# Mutations at a nanobody interface with an MmyB-like ligand-binding domain

The surface covered by the binder was a largely hydrophobic patch, formed by β-strands and a neighboring helix rich in leucine and arginine. It belonged to an MmyB-like transcription regulator ligand binding domain-containing protein from *Bifidobacterium*, and the binder was a 118-residue nanobody (VHH). All structures and changes in binding described here were predicted computationally, and none was measured.

Target sequence: MEFQPMIHPRIHRTHPDIDQQDILEVWRNALVSAPVINSQGSRKVWLTLGFDGQGRLMELASVNDDARLWMVFHAMTPPSRKTLREFLTRGRD

Starting nanobody: QVQLVESGGGLVQAGGSLRLSCAASGSTSSLVIMGWYRQAPGKERELVAAILIRRGSTYYADSVKGRFTISRDNAKNTVYLQMNSLKPEDTAVYYCAAIDYVDAESYWGQGTQVTVSS

Modelled complex:
């Protein structure tokens, strides 16, 4: 079951080539999602890698207030080196 | 520096099967994702399938779900695309692609032709 996230409007403002539909496609068909601990320690951030409908590899960052209330607050294509390395390391489980 | 070599393309009748291989060589330890794109004449290149090398999570385009399967052999640094129930619409040059984390660069093979006749 997929929960449709809220998408922060700042993403399109800062990345005009990334629409809400692109982010929803990544969310629904993600290759991998995993939590990271926020450097401030109070909120759980999730990183997601996936492909959008154009075939672009994209990273998403999201937070969750409740199991069904997700907010995607960052998206980036191509993904950062840091995010790619994170999922290389985690691929060993 | 990663080199990708595709093989397994050819001519097949509709309803048939082919298995594509993509062998990666060079500095392969930093590869994160490998996958297949295809490009038919007069069309834009499209993503077909991808796999997260270590975890094995996969992505498939809607047009190939249930018919194509991507898999990996990490000991050989090779990914495979098993293509079943082929249709004339699957006719294209198929390109292997890989992404590593060091440069966040995409590497591409030379392509292998797949032709599906009616």
């Amino acid at each position: 079951m997929e929960f449709q996230p809220m998408i922060h409007p700042r993403i399109h403002r800062t990345h005009p080539d990334i629409d809400q539909q692109d982010i929803l496609e990544v969310w629904r068909n993600a290759l991998v999602s995993a939590p990271v601990i926020n450097s401030q320690g109070s909120r759980k951030v999730w990183l997601t890698l996936g492909f959008d409908g154009q075939g672009r590899l994209m990273e998403l960052a999201s937070v969750n207030d409740d199991a069904r209330l997700w907010m995607v607050f960052h998206a980036m294509t191509p993904p950062s080196r840091k995010t790619l390395r994170e999922f290389l390391t985690r691929g060993r489980d | 520096q990663v080199q990708l070599v595709e093989s397994g393309g050819g001519l097949v009748q509709a309803g048939g099967s082919l298995r594509l291989s993509c062998a990666a060589s060079g500095s392969t330890s930093s590869l994160v994702i490998m996958g297949w794109y295809r490009q038919a004449p007069g069309k834009e290149r499209e993503l077909v399938a991808a796999i997260l090398i270590r975890r094995g999570s996969t992505y498939y385009a809607d047009s190939v779900k249930g018919r194509f399967t991507i898999s990996r052999d990490n000991a050989k640094n090779t990914v495979y695309l098993q293509m079943n129930s082929l249709k004339p619409e699957d006719t294209a040059v198929y390109y292997c692609a890989a992404i590593d984390y060091v440069d966040a660069e995409s590497y591409w093979g030379q392509g292998t032709q797949v032709t599906v006749s009616s």

Numbering is sequential along each chain and follows no antibody scheme. Target residues are always marked as such, and all others belong to the nanobody.

In the starting model, framework L47 and CDR2 A50 and Y59 lay against target F51 on the strands, while CDR1 I33 and CDR3 I99 met target L57. Y37 and S57 hydrogen-bonded to the backbone of target G55 and L31, respectively. CDR1 V32, CDR2 R54 and CDR3 Y101 covered the helix. Each mutant was made from the current lead, initially this design, and compared with it.

## The loops along the target helix

S29G+Y101H, in CDR1 and CDR3, was neither favored nor disfavored by the calculation. Histidine lay against target L84, R85 and L88 as tyrosine had, suggesting that a smaller ring could cover the same stretch of helix. Glycine, like serine, only grazed target L88. The backbone hydrogen bond from V102 to target R81 disappeared at no evident net cost, and the starting design remained the lead.

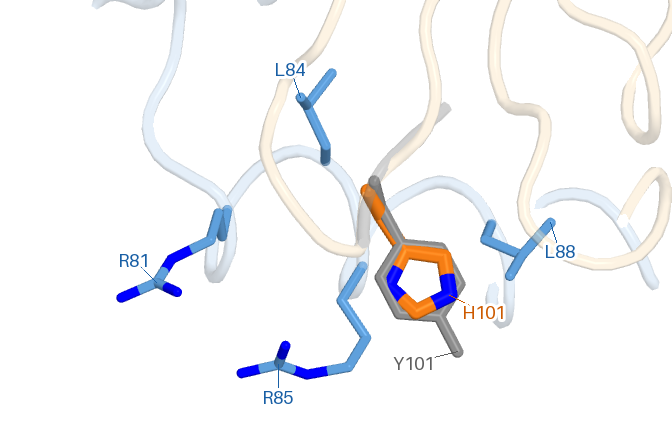
Y101H with target R81, L84, R85 and L88, showing the old side chain in gray, the new one in orange and target residues in blue. The close-ups each come from a single predicted structure, whose polar contacts are dashed; the text goes by what most predictions agree on, which may be fewer bonds.

D100F, in CDR3, left the prediction essentially unchanged. Aspartate and phenylalanine both made only glancing contact with target L84, so the added ring apparently found little to bury itself against.

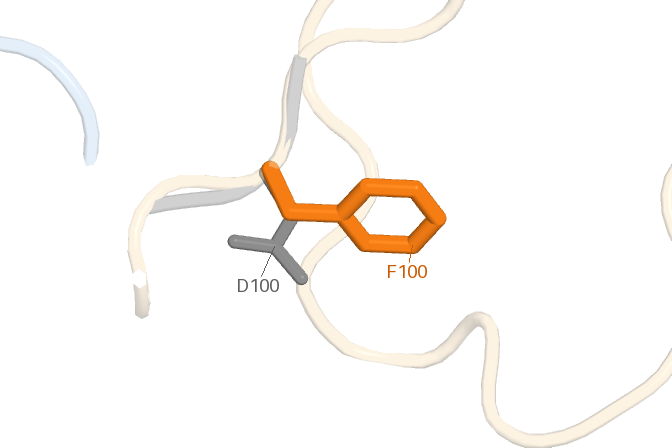
D100F, with no target residue near enough to be drawn.

S29N+R55E, in CDR1 and CDR2, was disfavored by the calculation. R55 had rested on target V32, whereas glutamate made no lasting contact, and N29 lost the faint touch on target L88. A shorter, negatively charged side chain may be a poor partner for valine, although the two mutations were not separated.

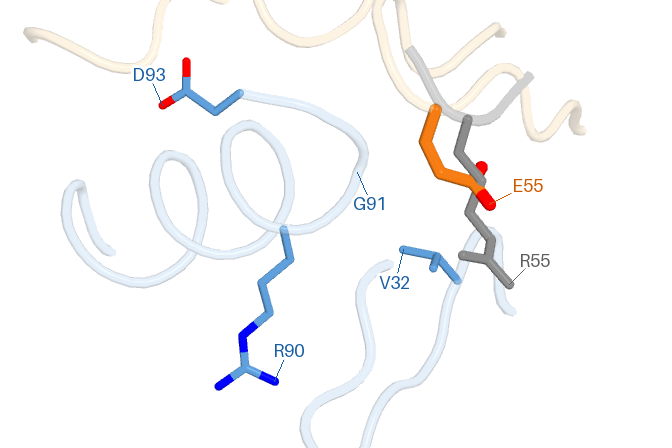
R55E with target V32, R90, G91 and D93.

The calculation was indifferent to S29Y. Despite its size, tyrosine brushed target L88 no more closely than serine had in this part of CDR1. R55 gained a contact with target G91, but the lead stayed the same.

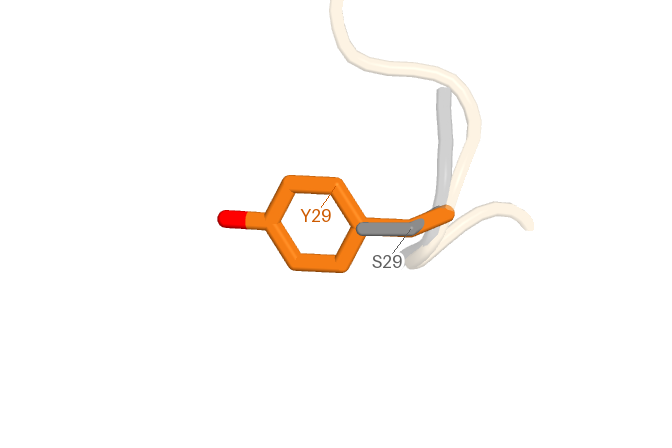
S29Y, with no target residue within drawing range.

## The strand face and the tip of CDR2

The calculation disfavored Y59W+I99M, in CDR2 and CDR3. Y59 had lain across target N29, L31 and F51, but tryptophan only skimmed the first two and left the phenylalanine. Methionine kept target L57 and reached target L84. Nearby, V32 shifted from target L84 to L88, I33 gained target F51, and L52 gained target L31. A poor fit of the larger ring could explain the result, though methionine may have contributed.

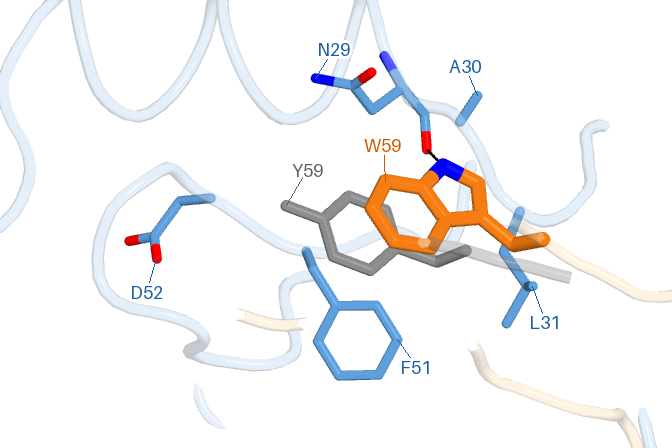
Y59W with target N29, A30, L31, F51 and D52.

S29V made no appreciable difference. The branched, nonpolar side chain again barely reached target L88, consistent with this CDR1 position lying at the rim of the interface.

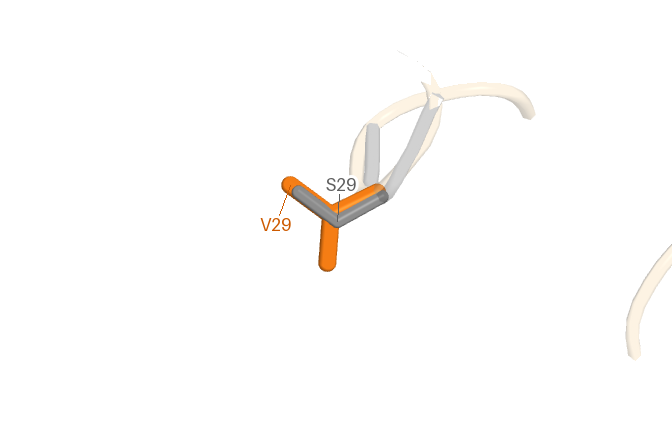
S29V, with no target residue close enough to appear.

R54S, in CDR2, was favored by the calculation and became the current lead. Arginine had lain against target L88 and G91. Serine kept the glycine contact and hydrogen-bonded to the backbone of target F87. R55 also reached target G91, while S57 stopped packing against target L31. The short polar side chain probably fitted the helix backbone better, and removing a positive charge near the target's arginines may have helped.

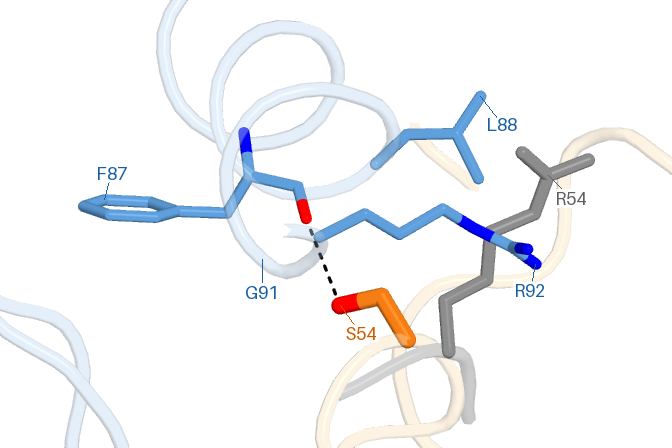
R54S with target F87, L88, G91 and R92.

R55P, at the next CDR2 position, was disfavored. Proline gave up both target V32 and G91, and the new hydrogen bond from S54 disappeared. I33 also lost target L31 and I99 lost target L84, although S57 regained its packing. Proline has little reach and restricts the backbone, so it may have both removed a contact and distorted the loop.

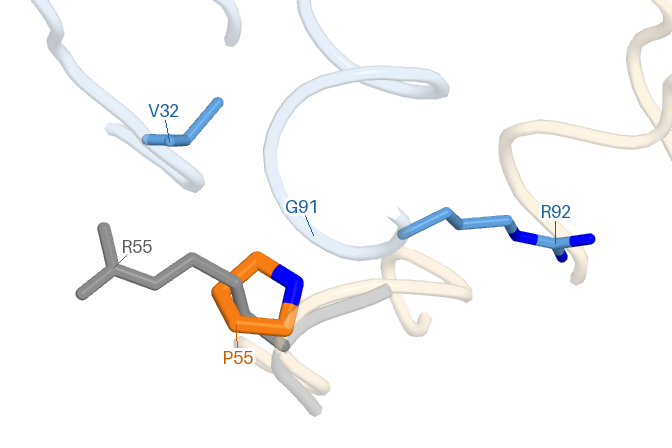
R55P with target V32, G91 and R92.

For V102L, in CDR3, the calculation showed no clear preference, and R54S remained the lead. The hydrogen bond to target R81 came from the nanobody backbone and survived the longer side chain. Y101 picked up a contact with the same arginine, without noticeable benefit.

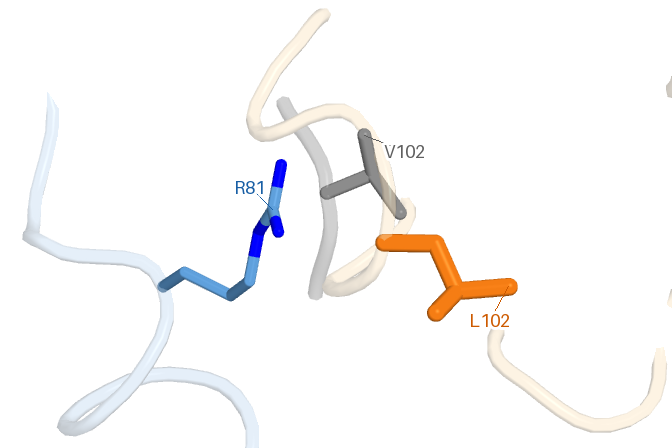
V102L with target R81.

Y59W+I99A was strongly disfavored by the calculation. In CDR2, tryptophan contacted target N29 and L31 but again lost target F51. In CDR3, isoleucine had bridged target L57 and L84, whereas alanine barely reached the former. I33 gained target F51, yet the pair probably left the hydrophobic center underfilled. The lead had changed since the methionine version was tested, so the two penalties were not strictly comparable.

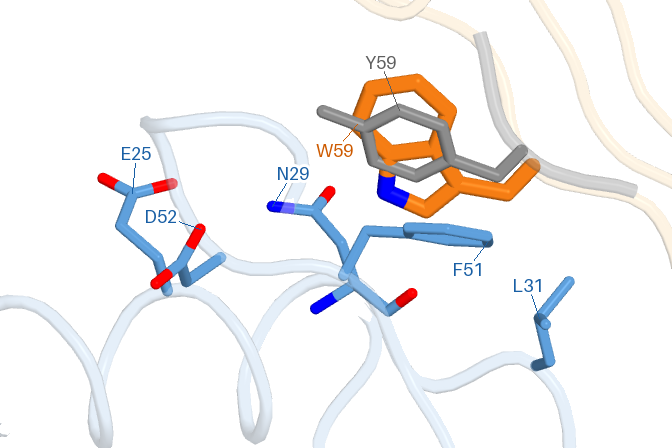
Y59W with target E25, N29, L31, F51 and D52.

I33L+Y59F, a conservative pair in CDR1 and CDR2, was disfavored. Phenylalanine preserved the tyrosine's contacts with target N29 and F51. Leucine kept target L57 but exchanged target L31 for F51, while I99 lost target L57 and S57 regained packing on target L31. Altered branching at position 33 may have displaced I99, but a role for the missing tyrosine hydroxyl could not be excluded.

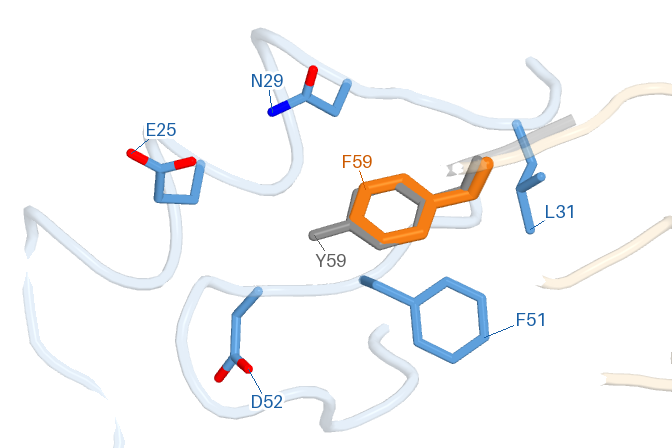
Y59F with target E25, N29, L31, F51 and D52.

## CDR1 and CDR2 against the helix

The calculation disfavored S54R+A104S, in CDR2 and CDR3. The restored arginine returned to target L88 and G91 without the serine's hydrogen bond to target F87. Position 104 merely traded faint contacts with target P79 and L84 for one with target R81. Given the earlier result for R54S alone, the reversion was the likelier cause.

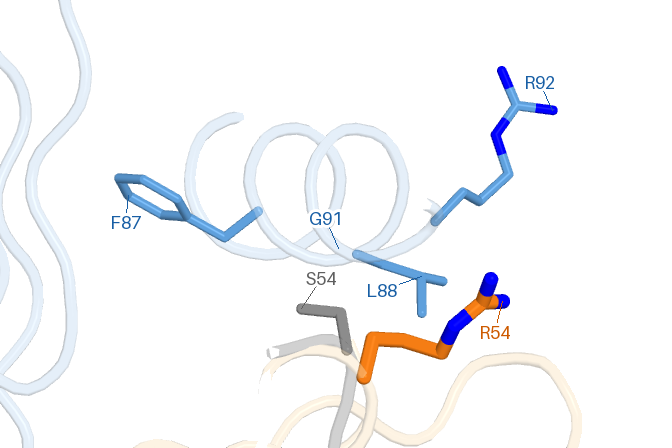
S54R with target F87, L88, G91 and R92.

V32T+S54I, in CDR1 and CDR2, was heavily disfavored. Isoleucine leaned on target L88 but lost both the hydrogen bond to target F87 and the contact with target G91. Threonine stayed against target L84, placing a hydroxyl where valine had offered a methyl group. The pair thus removed a polar interaction and made a hydrophobic one more polar, and both may have been costly.

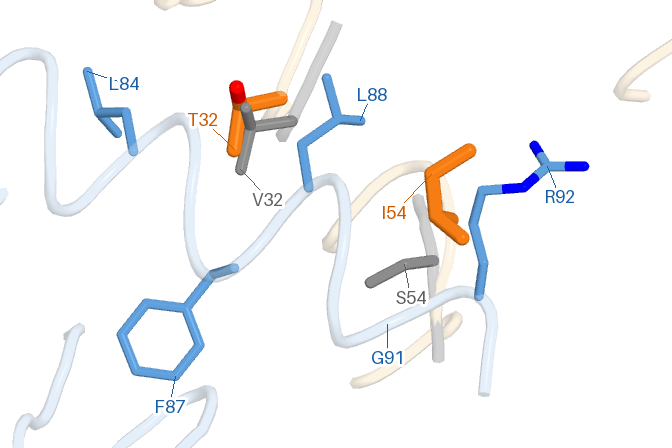
S54I and V32T with target L84, F87, L88, G91 and R92.

V32T+E105K was also disfavored, though less severely. Threonine again retained target L84, and neither glutamate nor lysine at CDR3 position 105 held a contact with the target. The contact pattern therefore did not explain the loss. A hydroxyl against leucine was a plausible cause in both V32T mutants, but the charge reversal could also have acted at a distance.

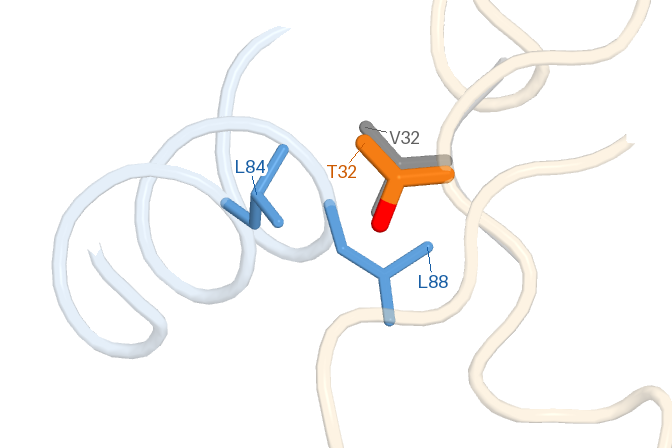
V32T with target L84 and L88.

I33V+R55Y, in CDR1 and CDR2, was favored by the calculation, and both mutations joined R54S in the current lead. Tyrosine kept the arginine's contacts with target V32 and G91 and added target F87 and R90, spanning strand and helix. Valine settled on target F51 in place of target L31 and L57. The S54 hydrogen bond moved to the backbone of target L88, the S29 backbone bonded to target R92, and I99 lost target L84. The broad ring seemed well suited to this site, although its share of the gain was not isolated.

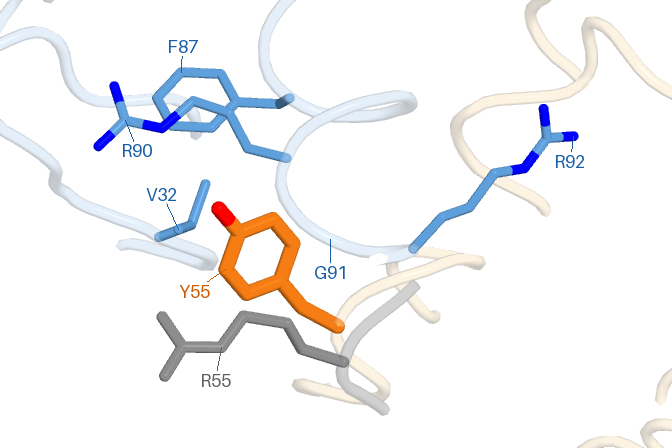
R55Y with target V32, F87, R90, G91 and R92.

S54W+Y55W, both in CDR2, came out about level with the lead and was not retained. W55 covered the same target residues as tyrosine and added a hydrogen bond to the backbone of target F87. W54 gave up the serine's hydrogen bond and packing with target L88, lying instead on target G91 and R92, while V32 gained target L88. Bulk at position 54 was therefore tolerable in this setting, perhaps because gains offset losses.

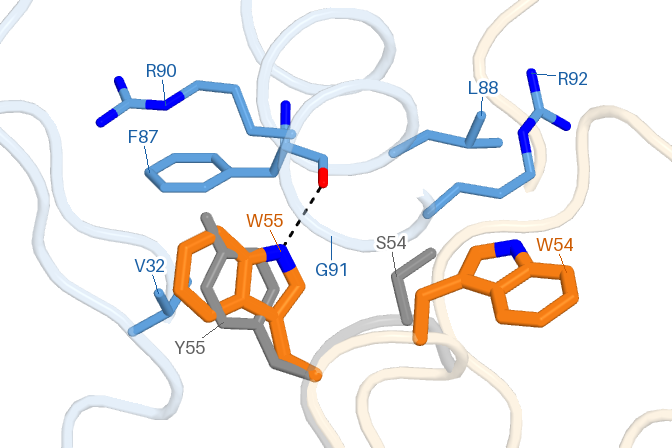
Y55W and S54W with target V32, F87, L88, R90, G91 and R92.

## The margins of the interface

The calculation favored L31I+S106W, in CDR1 and CDR3, and this mutant became the current lead. Isoleucine, like leucine, only grazed target L88. S106 had made no lasting contact, but tryptophan reached target F51 and L57. In addition, V32 gained target L88, I99 regained target L84, and A104 met target R81. Extra coverage of the hydrophobic strand face by the indole ring was the likeliest explanation, though neither mutation was tested alone.

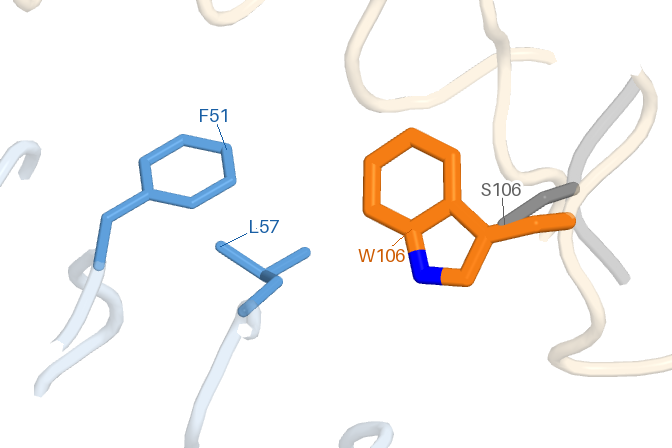
S106W with target F51 and L57.

I53V, in CDR2, was neither favored nor disfavored. Isoleucine had no steady contact with the target, and valine only brushed target L88, so the lost methyl group seemed to matter little. The lead kept I53.

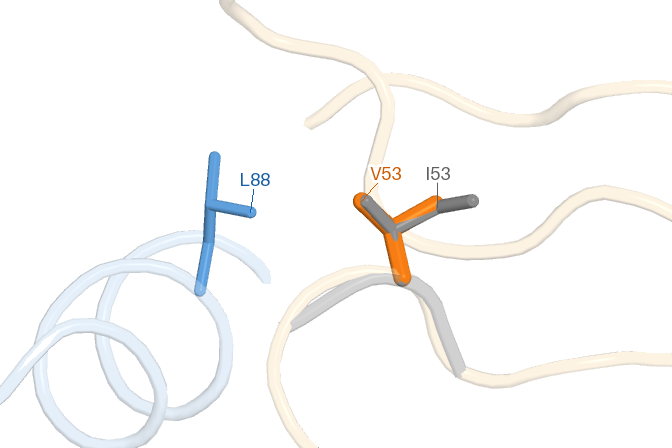
I53V with target L88.

With S29F, in CDR1, the calculation again registered no real change, and the mutation was not kept. The hydrogen bond to target R92 used the nanobody backbone and persisted with phenylalanine. S54 regained its bond to the backbone of target F87, without a net gain.

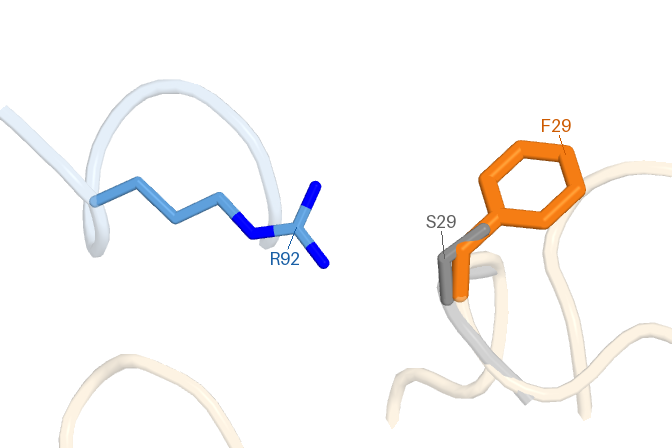
S29F with target R92.

## What the predictions favor on this target

The best design carried L31I+I33V+R54S+R55Y+S106W. The calculation strongly favored it over the starting nanobody and modelled its interface with confidence.

Final nanobody: QVQLVESGGGLVQAGGSLRLSCAASGSTSSIVVMGWYRQAPGKERELVAAILISYGSTYYADSVKGRFTISRDNAKNTVYLQMNSLKPEDTAVYYCAAIDYVDAEWYWGQGTQVTVSS

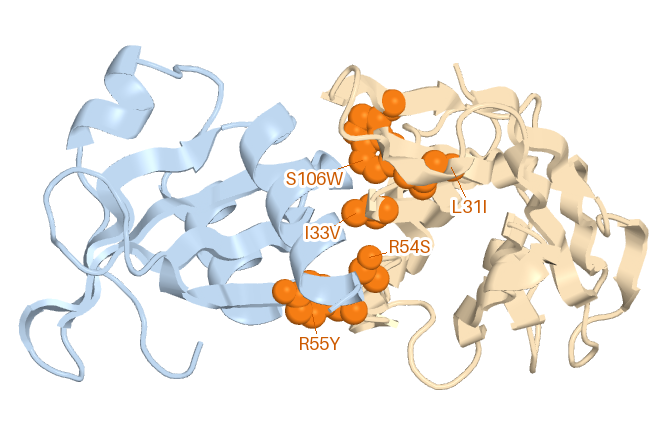
The final complex, with the target in pale blue, the nanobody in pale orange and side chains that differ from the start as orange spheres.

On the strands, the predictions favored close hydrophobic coverage of target F51 and L57, supplied by V33, L47, A50, Y59, I99 and W106. Y37 and S57 added hydrogen bonds to the target backbone. On the helix, V32, I99 and Y101 provided nonpolar surface against target L84 and L88.

At the CDR2 tip, the favored arrangement was a serine at position 54, able to hydrogen-bond to the helix backbone, beside an aromatic residue at 55 spanning target V32, F87, R90 and G91. Tryptophans at both positions did about as well. Positions 29, 53, 100 and 102 showed little side-chain preference when mutated singly.

The predictions argued against arginine at 54 and proline at 55. With less certainty, because these appeared only in pairs, they also argued against isoleucine at 54, glutamate at 55, threonine at 32, leucine at 33, and replacing Y59 or I99.